A lysine on one helix stood out at the binding site, offering a charged tip, a hydrocarbon stem and a backbone within reach of a hydrogen bond. It belonged to the target, 4a-hydroxytetrahydrobiopterin dehydratase from Bacillales, and the binder was an antibody Fv.

Target sequence: MEDVKVQAEKMDGWSVENEVVIRKFKFVKYLDGISFAEKIGTYAESVQHHPFISIDYTTVTVSWTTHSKNALTEKDIAAAKACNNLYRLFN

Starting design: VH: QVQLVQSGAEVKKPGASVKVSCKAFGYDFLFHRMHWVRQAPGQGLEWVGWIVPKFGKTNYAQKFQGRVTMTRDTSISTAYMELSRLRSDDTAVYYCARGGEYNPALDIWGQGTMVTVSS VL: DIQMTQSPSSVSASVGDRVTIACRASESISDSLNWYQQRPGKAPQLLIYAASSLQSGVPSRFSGSGSGTDFTLTINSLQPEDFATYYCQQDKKAPLTFGGGTKLEIK

Predicted structure:
């Protein structure tokens, strides 16, 4: 079982900064970015763990951290992997 | 009621083609990969390939490359698998199965379509 | 291709027993391992995804463990409805590959 920070550093497209994992997702169509964000919201509600989401035209930025712990946890790793799997359906 | 409903059993001769359909109900057809998995009588499970319904992009197991074509009609939420140049060892139950949005596991399976290839 | 080896190929057990089924990948697949149950004459059903996550609606007597190359499905307190064949499957990379199956027979 690997340390959470080591796992975070291995995830495709995510960067680790101060106990936060961040990724920018690029889209061709604006509304695909909106749909992606909505589906991330649905995931977040189902697991009761919520990200920061920023939408700048066709770029969606998502970041995860565990606020109650002021740190990365396995919840953040699972969520980032979920975002990556979802993104594959858009490209 | 999330479900996948497949077309009925088929009996074919060697050299023919078969096209199996898989109609999706109760979920967003565009945002789940559709996989095809087969099972010869008394045997294990074998992955054939997947299609991404939104774009029509496919990925086939090498064994089937050149003989299988996966398509979809998004207007009726239906995926198709066509297998050509059939031979007796293609006799199997063919399943469609949905991949998850957030994890790739096959979380919903169709009932299966028996395809029998005999002379 | 990633080969998946399951053992045993069959097992007989009594209701109430604890059963373990092993699955080994020919190379590391991290936690990209799923378990399916197939009852006779039925389509497979997902039990466990991502090595250890229980699919919604699956009884808690089912559990999965492992990472890398070695994985285990455990059924605690075996029930009559657990008579089935169990398959592991990797989804790390295409082609997706299944183990050969383990037939669980209830004495």
């Amino acid at each position: 079982m690997e340390d959470v920070k080591v796992q975070a550093e291995k995830m495709d497209g995510w960067s680790v900064e101060n106990e936060v994992v961040i990724r920018k997702f690029k889209f061709v169509k604006y509304l695909d970015g909106i749909s992606f964000a909505e589906k991330i919201g649905t995931y977040a509600e189902s697991v009761q763990h919520h990200p920061f989401i920023s939408i700048d035209y066709t770029t969606v930025t998502v970041s995860w951290t565990t606020h109650s712990k002021n740190a990365l946890t396995e919840k953040d790793i699972a969520a980032a992997k979920a975002c990556n799997n979802l993104y594959r359906l858009f490209n | 009621q999330v479900q996948l409903v497949q077309s009925g059993a088929e009996v074919k001769k060697p050299g023919a083609s078969v096209k199996v359909s898989c109609k999706a109900f109760g979920y967003d057809f565009l945002f789940h990969r559709m996989h095809w998995v087969r099972q010869a009588p008394g045997q294990g499970l074998e992955w054939v390939g997947w299609i991404v319904p939104k774009f029509g992009k496919t990925n086939y197991a090498q064994k089937f490359q050149g003989r299988v074509t996966m398509t979809r009609d998004t207007s009726i939420s239906t995926a198709y698998m066509e297998l050509s140049r059939l031979r007796s060892d293609d006799t199997a139950v063919y399943y469609c199965a949905r991949g998850g949005e957030y994890n790739p596991a096959l979380d919903i399976w169709g009932q299966g379509t028996m395809v029998t290839v005999s002379s | 291709d990633i080969q998946m080896t399951q053992s045993p190929s069959s097992v007989s057990a009594s209701v109430g027993d604890r059963v373990t089924i092993a699955c080994r990948a020919s190379e590391s697949i991290s936690d990209s391992l799923n378990w399916y149950q197939q009852r006779p004459g039925k389509a497979p059903q997902l039990l466990i995804y991502a090595a250890s996550s229980l699919q919604s609606g699956v009884p808690s007597r089912f559990s999965g463990s492992g990472s890398g190359t070695d994985f285990t499905l455990t059924i605690n307190s075996l029930q009559p409805e657990d008579f089935a064949t169990y398959y592991c499957q990797q989804d790390k990379k295409a082609p997706l590959t299944f183990g050969g199956g383990t037939k669980l027979e209830i004495k």

Every structure, gain, loss and unchanged result described here was estimated by computation rather than measured. Residues are numbered sequentially along each chain, and "heavy" and "light" mark the antibody's.

At the start, that lysine, target Lys39, formed a salt bridge with heavy Glu101 and lay against heavy Phe31 and Tyr102. Heavy Phe55 rested on target Phe90 and Asn91, while salt bridges joined heavy Lys54 to target Asp32 and light Asp31 to target Lys81. Each mutant was made from, and compared with, the best design so far, called the incumbent.

## Heavy Pro104→Lys

Heavy Pro104→Lys, in CDR-H3, was predicted to stabilize the complex. The proline had only grazed target Asn85, whereas the lysine lay against target Arg88. Since lysine and arginine are both positive, the benefit probably came from the long side chain's packing or a less constrained loop. This mutant became the incumbent.

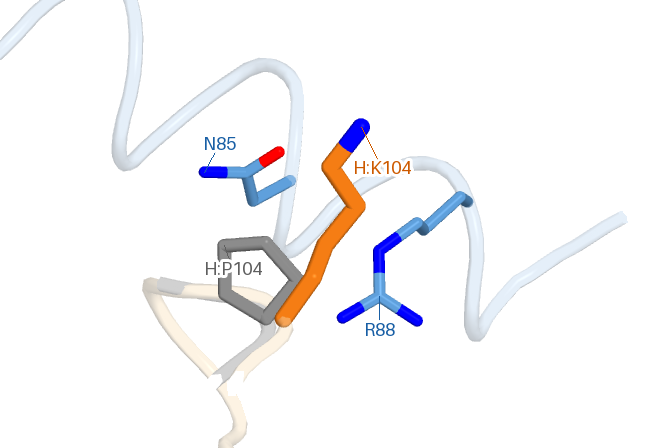
Heavy Pro104→Lys is shown with the old side chain in gray, the new one in orange, and target Asn85 and Arg88 in blue. Each close-up shows one of several predicted models, with close polar atoms joined by dashes; the text follows the consensus of the predictions, so the two can differ.

## Heavy Glu101→Asp

The calculation strongly disfavored heavy Glu101→Asp in CDR-H3. The glutamate had paired with target Lys39, leaned on target Leu89 and shared a backbone hydrogen bond with target Leu86. The mutant could not be placed reliably and was dropped. Aspartate keeps the charge but is one carbon shorter, suggesting that reach mattered here.

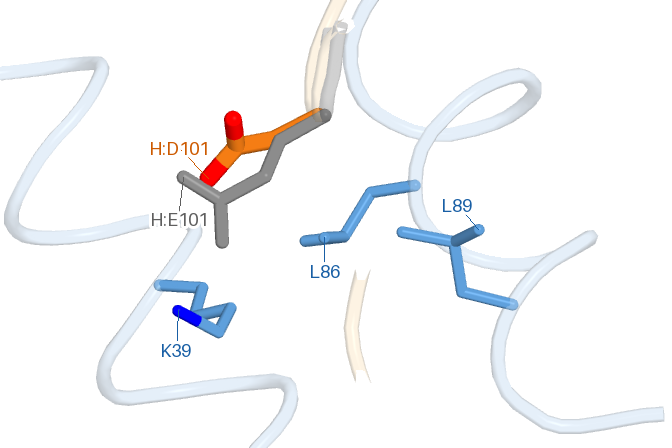
Heavy Glu101→Asp is shown with target Lys39, Leu86 and Leu89.

## Heavy Asn103→Val

Heavy Asn103→Val, also in CDR-H3, was expected to hurt and was not kept. The asparagine had brushed target Asn85 and Arg88, and the valine brushed only the former. Such marginal contacts did little to explain the loss.

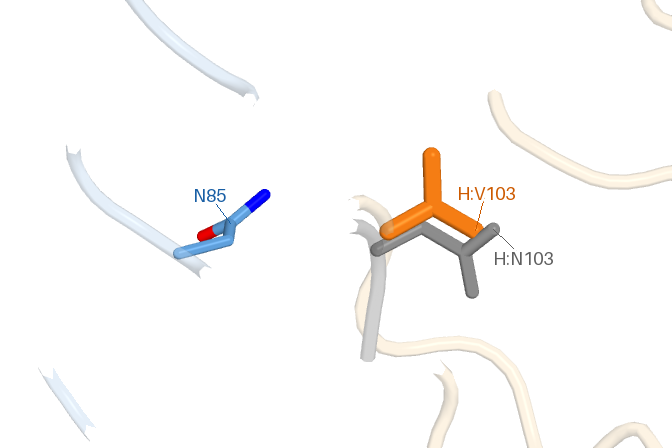
Heavy Asn103→Val appears beside target Asn85.

## Heavy Arg33→Glu and Lys57→Arg

Together, heavy Arg33→Glu in CDR-H1 and heavy Lys57→Arg in CDR-H2 were favored by the calculation. Heavy Arg33 had held a positive charge close to target Arg88, and glutamate turned that encounter into a salt bridge. Heavy Lys57 had scarcely reached target Asn91, whereas arginine settled against it and hydrogen-bonded to the backbone of target Arg88 and Asn91. Either swap could have supplied the gain, and both were carried forward.

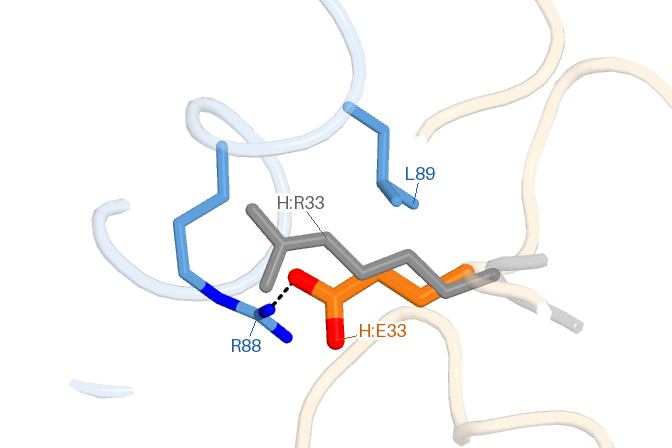
Heavy Arg33→Glu is drawn with target Arg88 and Leu89.

## Light Ser53→Thr

Light Ser53→Thr, in CDR-L2, left predicted stability about the same. Neither residue made a lasting contact with the target, so the added methyl group presumably had nothing to act on. The incumbent kept its serine.

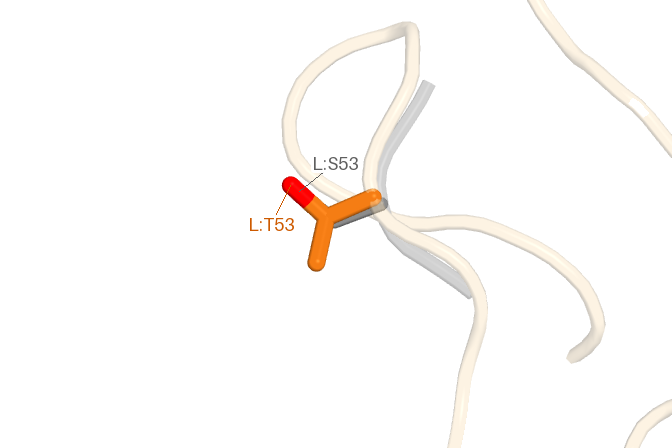
Light Ser53→Thr is shown with no target residue near enough to draw.

## Heavy Val52→Asp and light Asp31→Glu

Combining heavy Val52→Asp in CDR-H2 with light Asp31→Glu in CDR-L1 was predicted to destabilize the complex severely. In the incumbent, the valine sat against target Leu89, and light Asp31 made only faint contact with target Lys81. The mutant had no dependable docked arrangement and was discarded. Placing a carboxylate against a leucine was a plausible cause, although the light-chain swap could not be cleared.

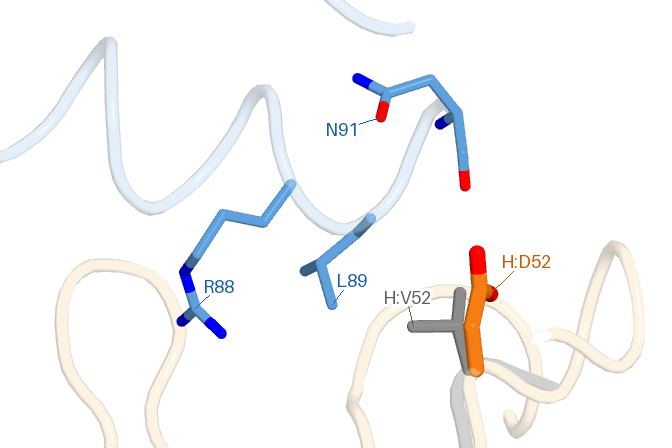
Heavy Val52→Asp is shown near target Arg88, Leu89 and Asn91, with the mutant laid onto the earlier design's pose.

## Heavy Phe31→Ser and light Leu96→His

The calculation was essentially indifferent to heavy Phe31→Ser in CDR-H1 paired with light Leu96→His in CDR-L3. The phenylalanine had covered target Lys39 and Phe90, and the serine instead hydrogen-bonded to that lysine, perhaps offsetting the lost packing. Light position 96 had no steady partner on the target in either form. The pair was not adopted.

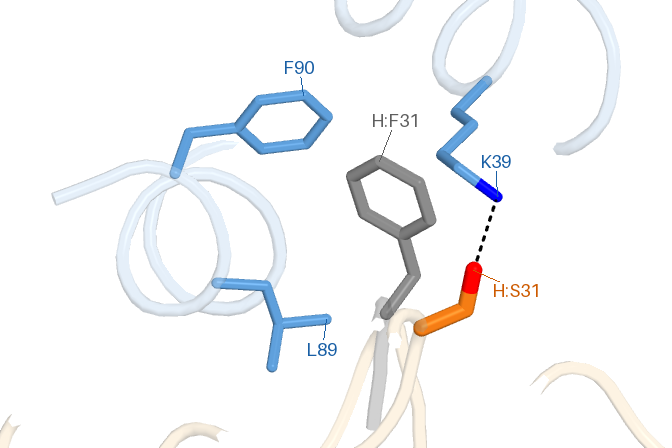
Heavy Phe31→Ser appears with target Lys39, Leu89 and Phe90.

## Heavy Tyr102→Phe

Heavy Tyr102→Phe, in CDR-H3, was expected neither to help nor to hurt. Removing the hydroxyl cost a hydrogen bond to the backbone of target Lys39. The ring still nestled among target Lys39, Tyr43, Ala82 and Leu86, and the backbone still bonded to target Asn85. The hydroxyl therefore seemed dispensable, though the incumbent retained tyrosine.

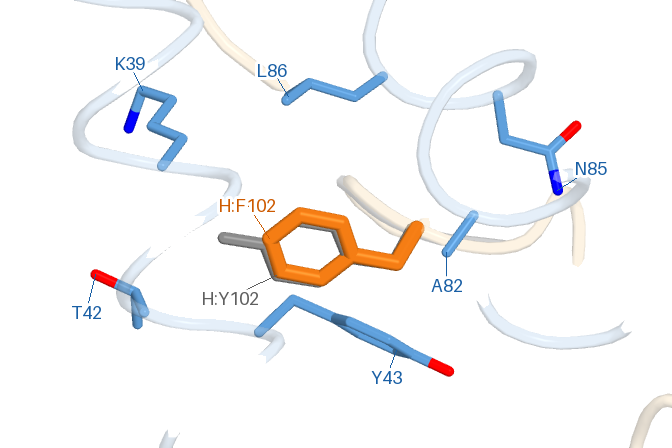
Heavy Tyr102→Phe is shown among target Lys39, Thr42, Tyr43, Ala82, Asn85 and Leu86.

## Heavy His32→Asn and light Asp91→Ser

Heavy His32→Asn in CDR-H1, made with light Asp91→Ser in CDR-L3, was strongly disfavored by the calculation. Histidine and asparagine alike only skimmed target Leu89, and light position 91 made no persistent target contact before or after. The contacts did not explain the result, which may have reflected changes in how the loops were supported. Both swaps were set aside.

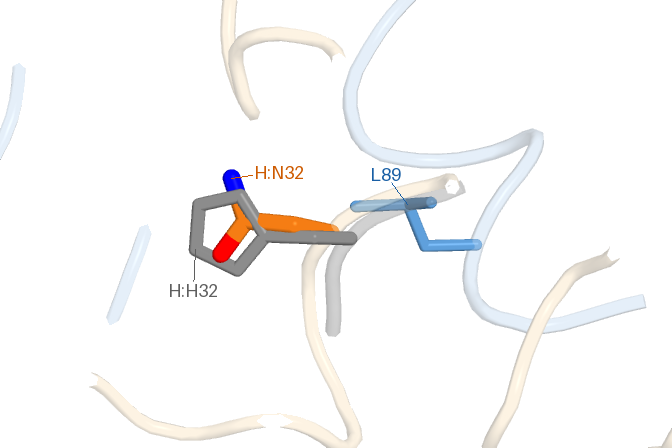
Heavy His32→Asn is drawn beside target Leu89.

## Heavy Tyr102→Thr and Lys104→Tyr

A large destabilization was predicted for heavy Tyr102→Thr with heavy Lys104→Tyr. Threonine still touched target Tyr43 and Ala82 but gave up the ring's contacts with target Lys39 and Leu86. The new tyrosine met target Arg88, but not target Asn85, which the incumbent's lysine also reached. Nearby, heavy Glu101 gained packing against target Lys39 and lost its backbone bond to target Leu86. Threonine was probably too small to replace the ring, although the swaps were not separated. The incumbent stood.

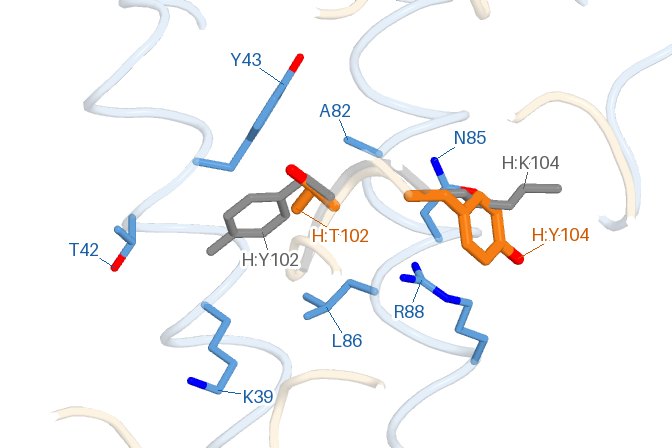
Heavy Tyr102→Thr and Lys104→Tyr are shown with target residues including Lys39, Tyr43, Leu86 and Arg88.

## Heavy Glu33→Arg and Lys104→Pro

Heavy Glu33→Arg and Lys104→Pro, both returns to starting residues, were together expected to hurt. The salt bridge with target Arg88 gave way to neighboring positive charges, and proline touched target Asn85 without reaching that arginine. Heavy Val52 also lost contact with target Leu89, and backbone bonding to target Asn85 shifted from heavy Tyr102 to heavy Gly100 and Glu101. Poorer accommodation of target Arg88 was a likely reason for the loss, and neither reversal was kept.

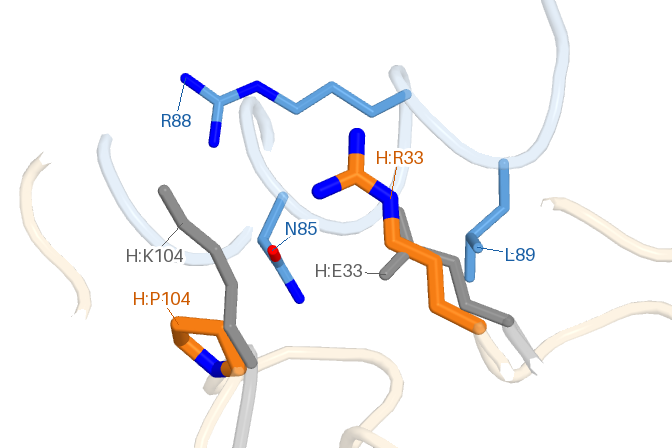
Heavy Lys104→Pro and Glu33→Arg appear with target Asn85, Arg88 and Leu89.

## Heavy Glu33→Met and Arg57→Gln

The calculation heavily disfavored heavy Glu33→Met combined with heavy Arg57→Gln. Methionine lay against target Leu89 but could not replace the salt bridge to target Arg88. Glutamine retained none of the arginine's hold on target Arg88 and Asn91, and heavy Glu101 came away from target Leu89. The new hydrophobic contact apparently fell well short of replacing these interactions, and the mutant was rejected.

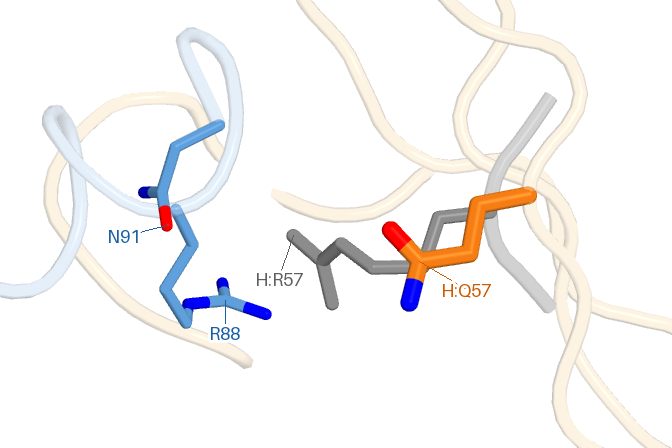
Heavy Arg57→Gln is shown with target Arg88 and Asn91.

## Heavy Leu30→Gly and Tyr102→His

Heavy Leu30→Gly in CDR-H1, together with heavy Tyr102→His, was predicted to destabilize the complex greatly. Glycine lost a glancing contact with target Leu89, and of the tyrosine's partners, histidine kept only target Tyr43. Elsewhere, heavy Asp28 gained a salt bridge to target Lys39 while heavy Lys54 lost its own to target Asp32, among other shifts. The smaller, more polar ring may have suited the hydrophobic patch poorly, and glycine may have loosened its loop. Neither swap was retained.

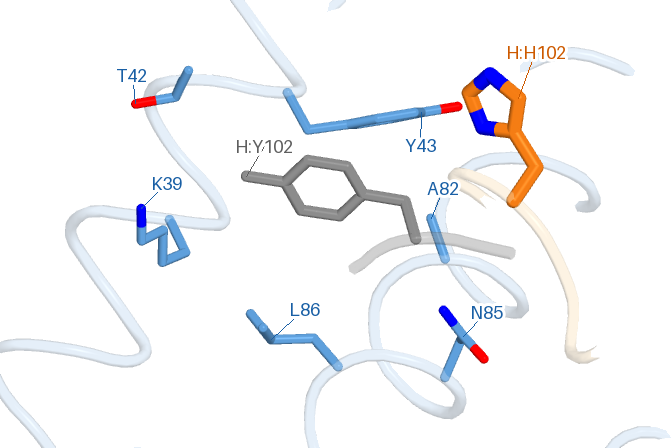
Heavy Tyr102→His is drawn among target Lys39, Thr42, Tyr43, Ala82, Asn85 and Leu86.

## Heavy Tyr102→Asn and Lys104→Glu

Pairing heavy Tyr102→Asn with heavy Lys104→Glu was expected to hurt badly. No trustworthy placement emerged, so new contacts could not be assigned. The swaps removed the ring that had lain among target Lys39, Tyr43, Ala82 and Leu86, along with the lysine beside target Asn85 and Arg88. Any attraction between the new glutamate and that arginine was evidently insufficient, and the incumbent remained.

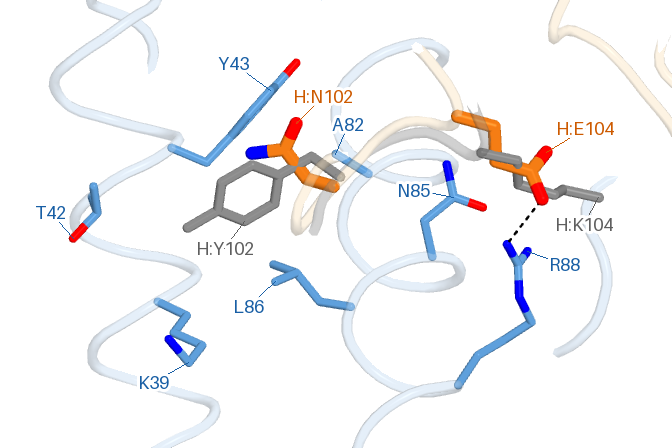
Heavy Tyr102→Asn and Lys104→Glu are shown with target residues including Lys39, Tyr43, Asn85 and Arg88.

## Heavy Phe31→Gln, Glu101→Asp and Asn103→Thr

The mutant carrying heavy Phe31→Gln, Glu101→Asp and Asn103→Thr was sharply disfavored by the calculation. Glutamine touched and hydrogen-bonded to target Lys39 but lost target Phe90, while threonine merely brushed target Asn85. Aspartate kept none of the glutamate's contacts with target Lys39, Leu86 and Leu89. Heavy Tyr102 also let go of target Lys39, and heavy Arg57 lost its bond to the backbone of target Arg88. Given its predicted cost as a single swap, the aspartate was the likeliest cause. None of these swaps went forward.

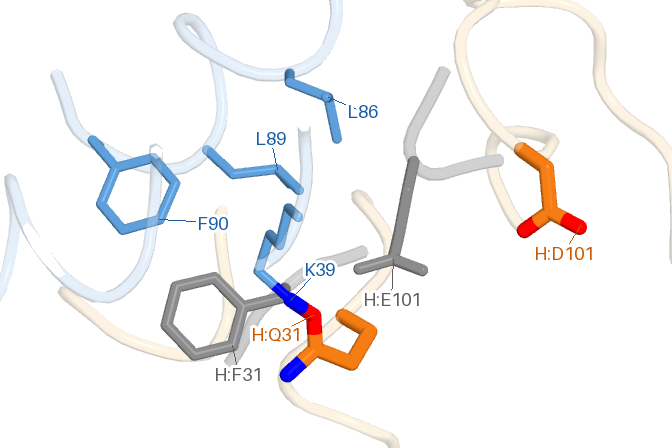
Heavy Phe31→Gln and Glu101→Asp appear with target Lys39, Leu86, Leu89 and Phe90.

## Heavy Leu106→Ile, light Ser32→Thr and light Leu96→His

Heavy Leu106→Ile in CDR-H3, light Ser32→Thr in CDR-L1 and light Leu96→His in CDR-L3 were jointly expected to help. None of these positions held a steady target contact before or after. However, target Arg88 gained packing from heavy Glu33 and hydrogen bonds from the backbone of heavy Gly100 and Glu101, while heavy Lys104 left target Asn85. The effect was probably indirect, perhaps a resettling of CDR-H3, and could not be assigned to one swap. All three entered the incumbent.

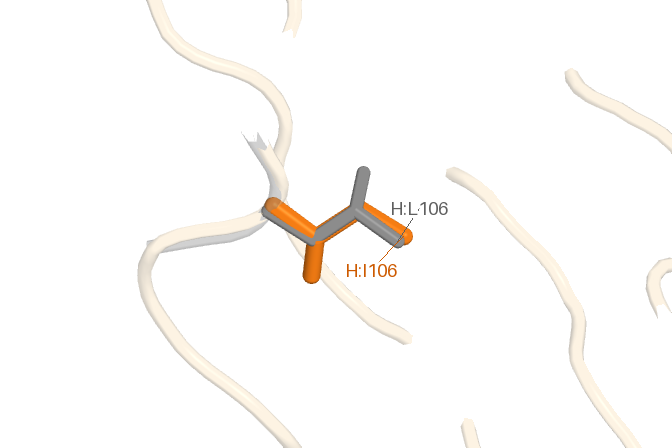
Heavy Leu106→Ile is shown with no target residue close enough to include.

## Heavy Phe55→Tyr and light Lys92→Asp

Heavy Phe55→Tyr in CDR-H2, with light Lys92→Asp in CDR-L3, was predicted to stabilize the complex. Tyrosine preserved the ring's contacts with target Phe90 and Asn91, reached target Val28 and added a hydrogen bond to target Asp32. Neighboring heavy Lys54 also came to rest on target Phe90. Light position 92 had no lasting target contact in either form, so the tyrosine offered the more direct explanation, though a longer-range charge effect remained possible. Both swaps were kept.

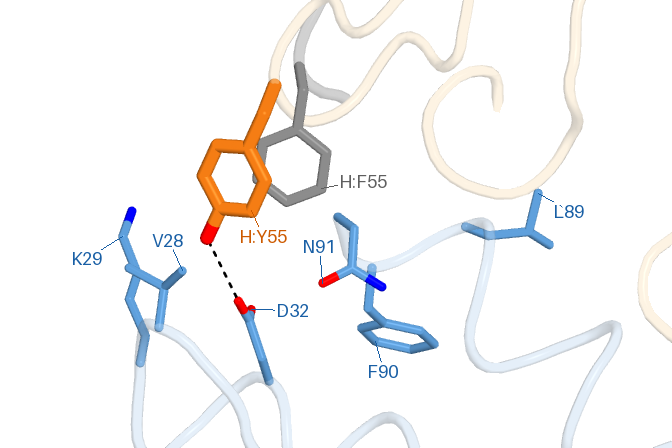
Heavy Phe55→Tyr is drawn with target residues including Val28, Asp32, Phe90 and Asn91.

## The final design and the target's preferences

That last mutant was the best design overall, and the calculation favored it over the start by a wide margin. It carried heavy Arg33→Glu, Phe55→Tyr, Lys57→Arg, Pro104→Lys and Leu106→Ile, with light Ser32→Thr, Lys92→Asp and Leu96→His.

Final design: VH: QVQLVQSGAEVKKPGASVKVSCKAFGYDFLFHEMHWVRQAPGQGLEWVGWIVPKYGRTNYAQKFQGRVTMTRDTSISTAYMELSRLRSDDTAVYYCARGGEYNKAIDIWGQGTMVTVSS VL: DIQMTQSPSSVSASVGDRVTIACRASESISDTLNWYQQRPGKAPQLLIYAASSLQSGVPSRFSGSGSGTDFTLTINSLQPEDFATYYCQQDDKAPHTFGGGTKLEIK

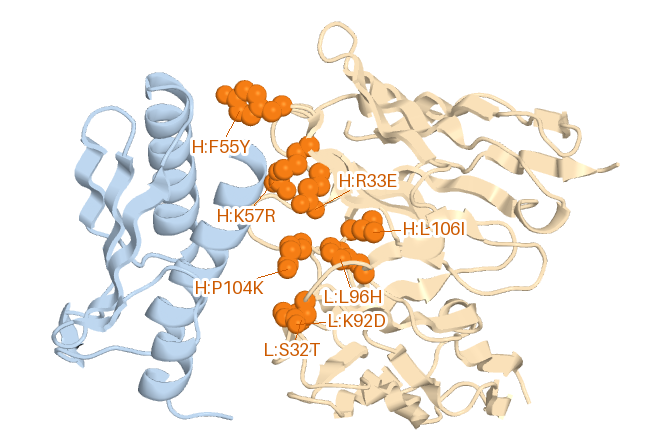
The whole final complex is shown with the target in pale blue, the binder in pale orange, and side chains that differ from the start as orange spheres.

The final interface was modelled with confidence and rested mainly on the heavy chain, with light Asp31 adding a salt bridge to target Lys81. In CDR-H3, the predictions favored glutamate at heavy 101, long enough to reach target Lys39, and tyrosine or phenylalanine at heavy 102 to cover target Tyr43, Ala82 and Leu86. Around target Arg88, they favored lysine over proline at heavy 104, and designs combining glutamate at heavy 33 with a backbone-binding arginine at heavy 57. The preferred design also set nonpolar heavy Val52 against target Leu89, and heavy Lys54 and Tyr55 against target Asp32 and Phe90. Heavy 31 appeared more tolerant.

The predictions argued directly against aspartate at heavy 101 and valine at heavy 103. With less certainty, because other swaps came along, they argued against smaller polar residues at heavy 102, a positive charge at heavy 33, neutral replacements at heavy 33 and 57, and an acid at heavy 52. Positions with little or no target contact could not be assumed harmless, since swaps there were computed to help in one mutant and to hurt greatly in another.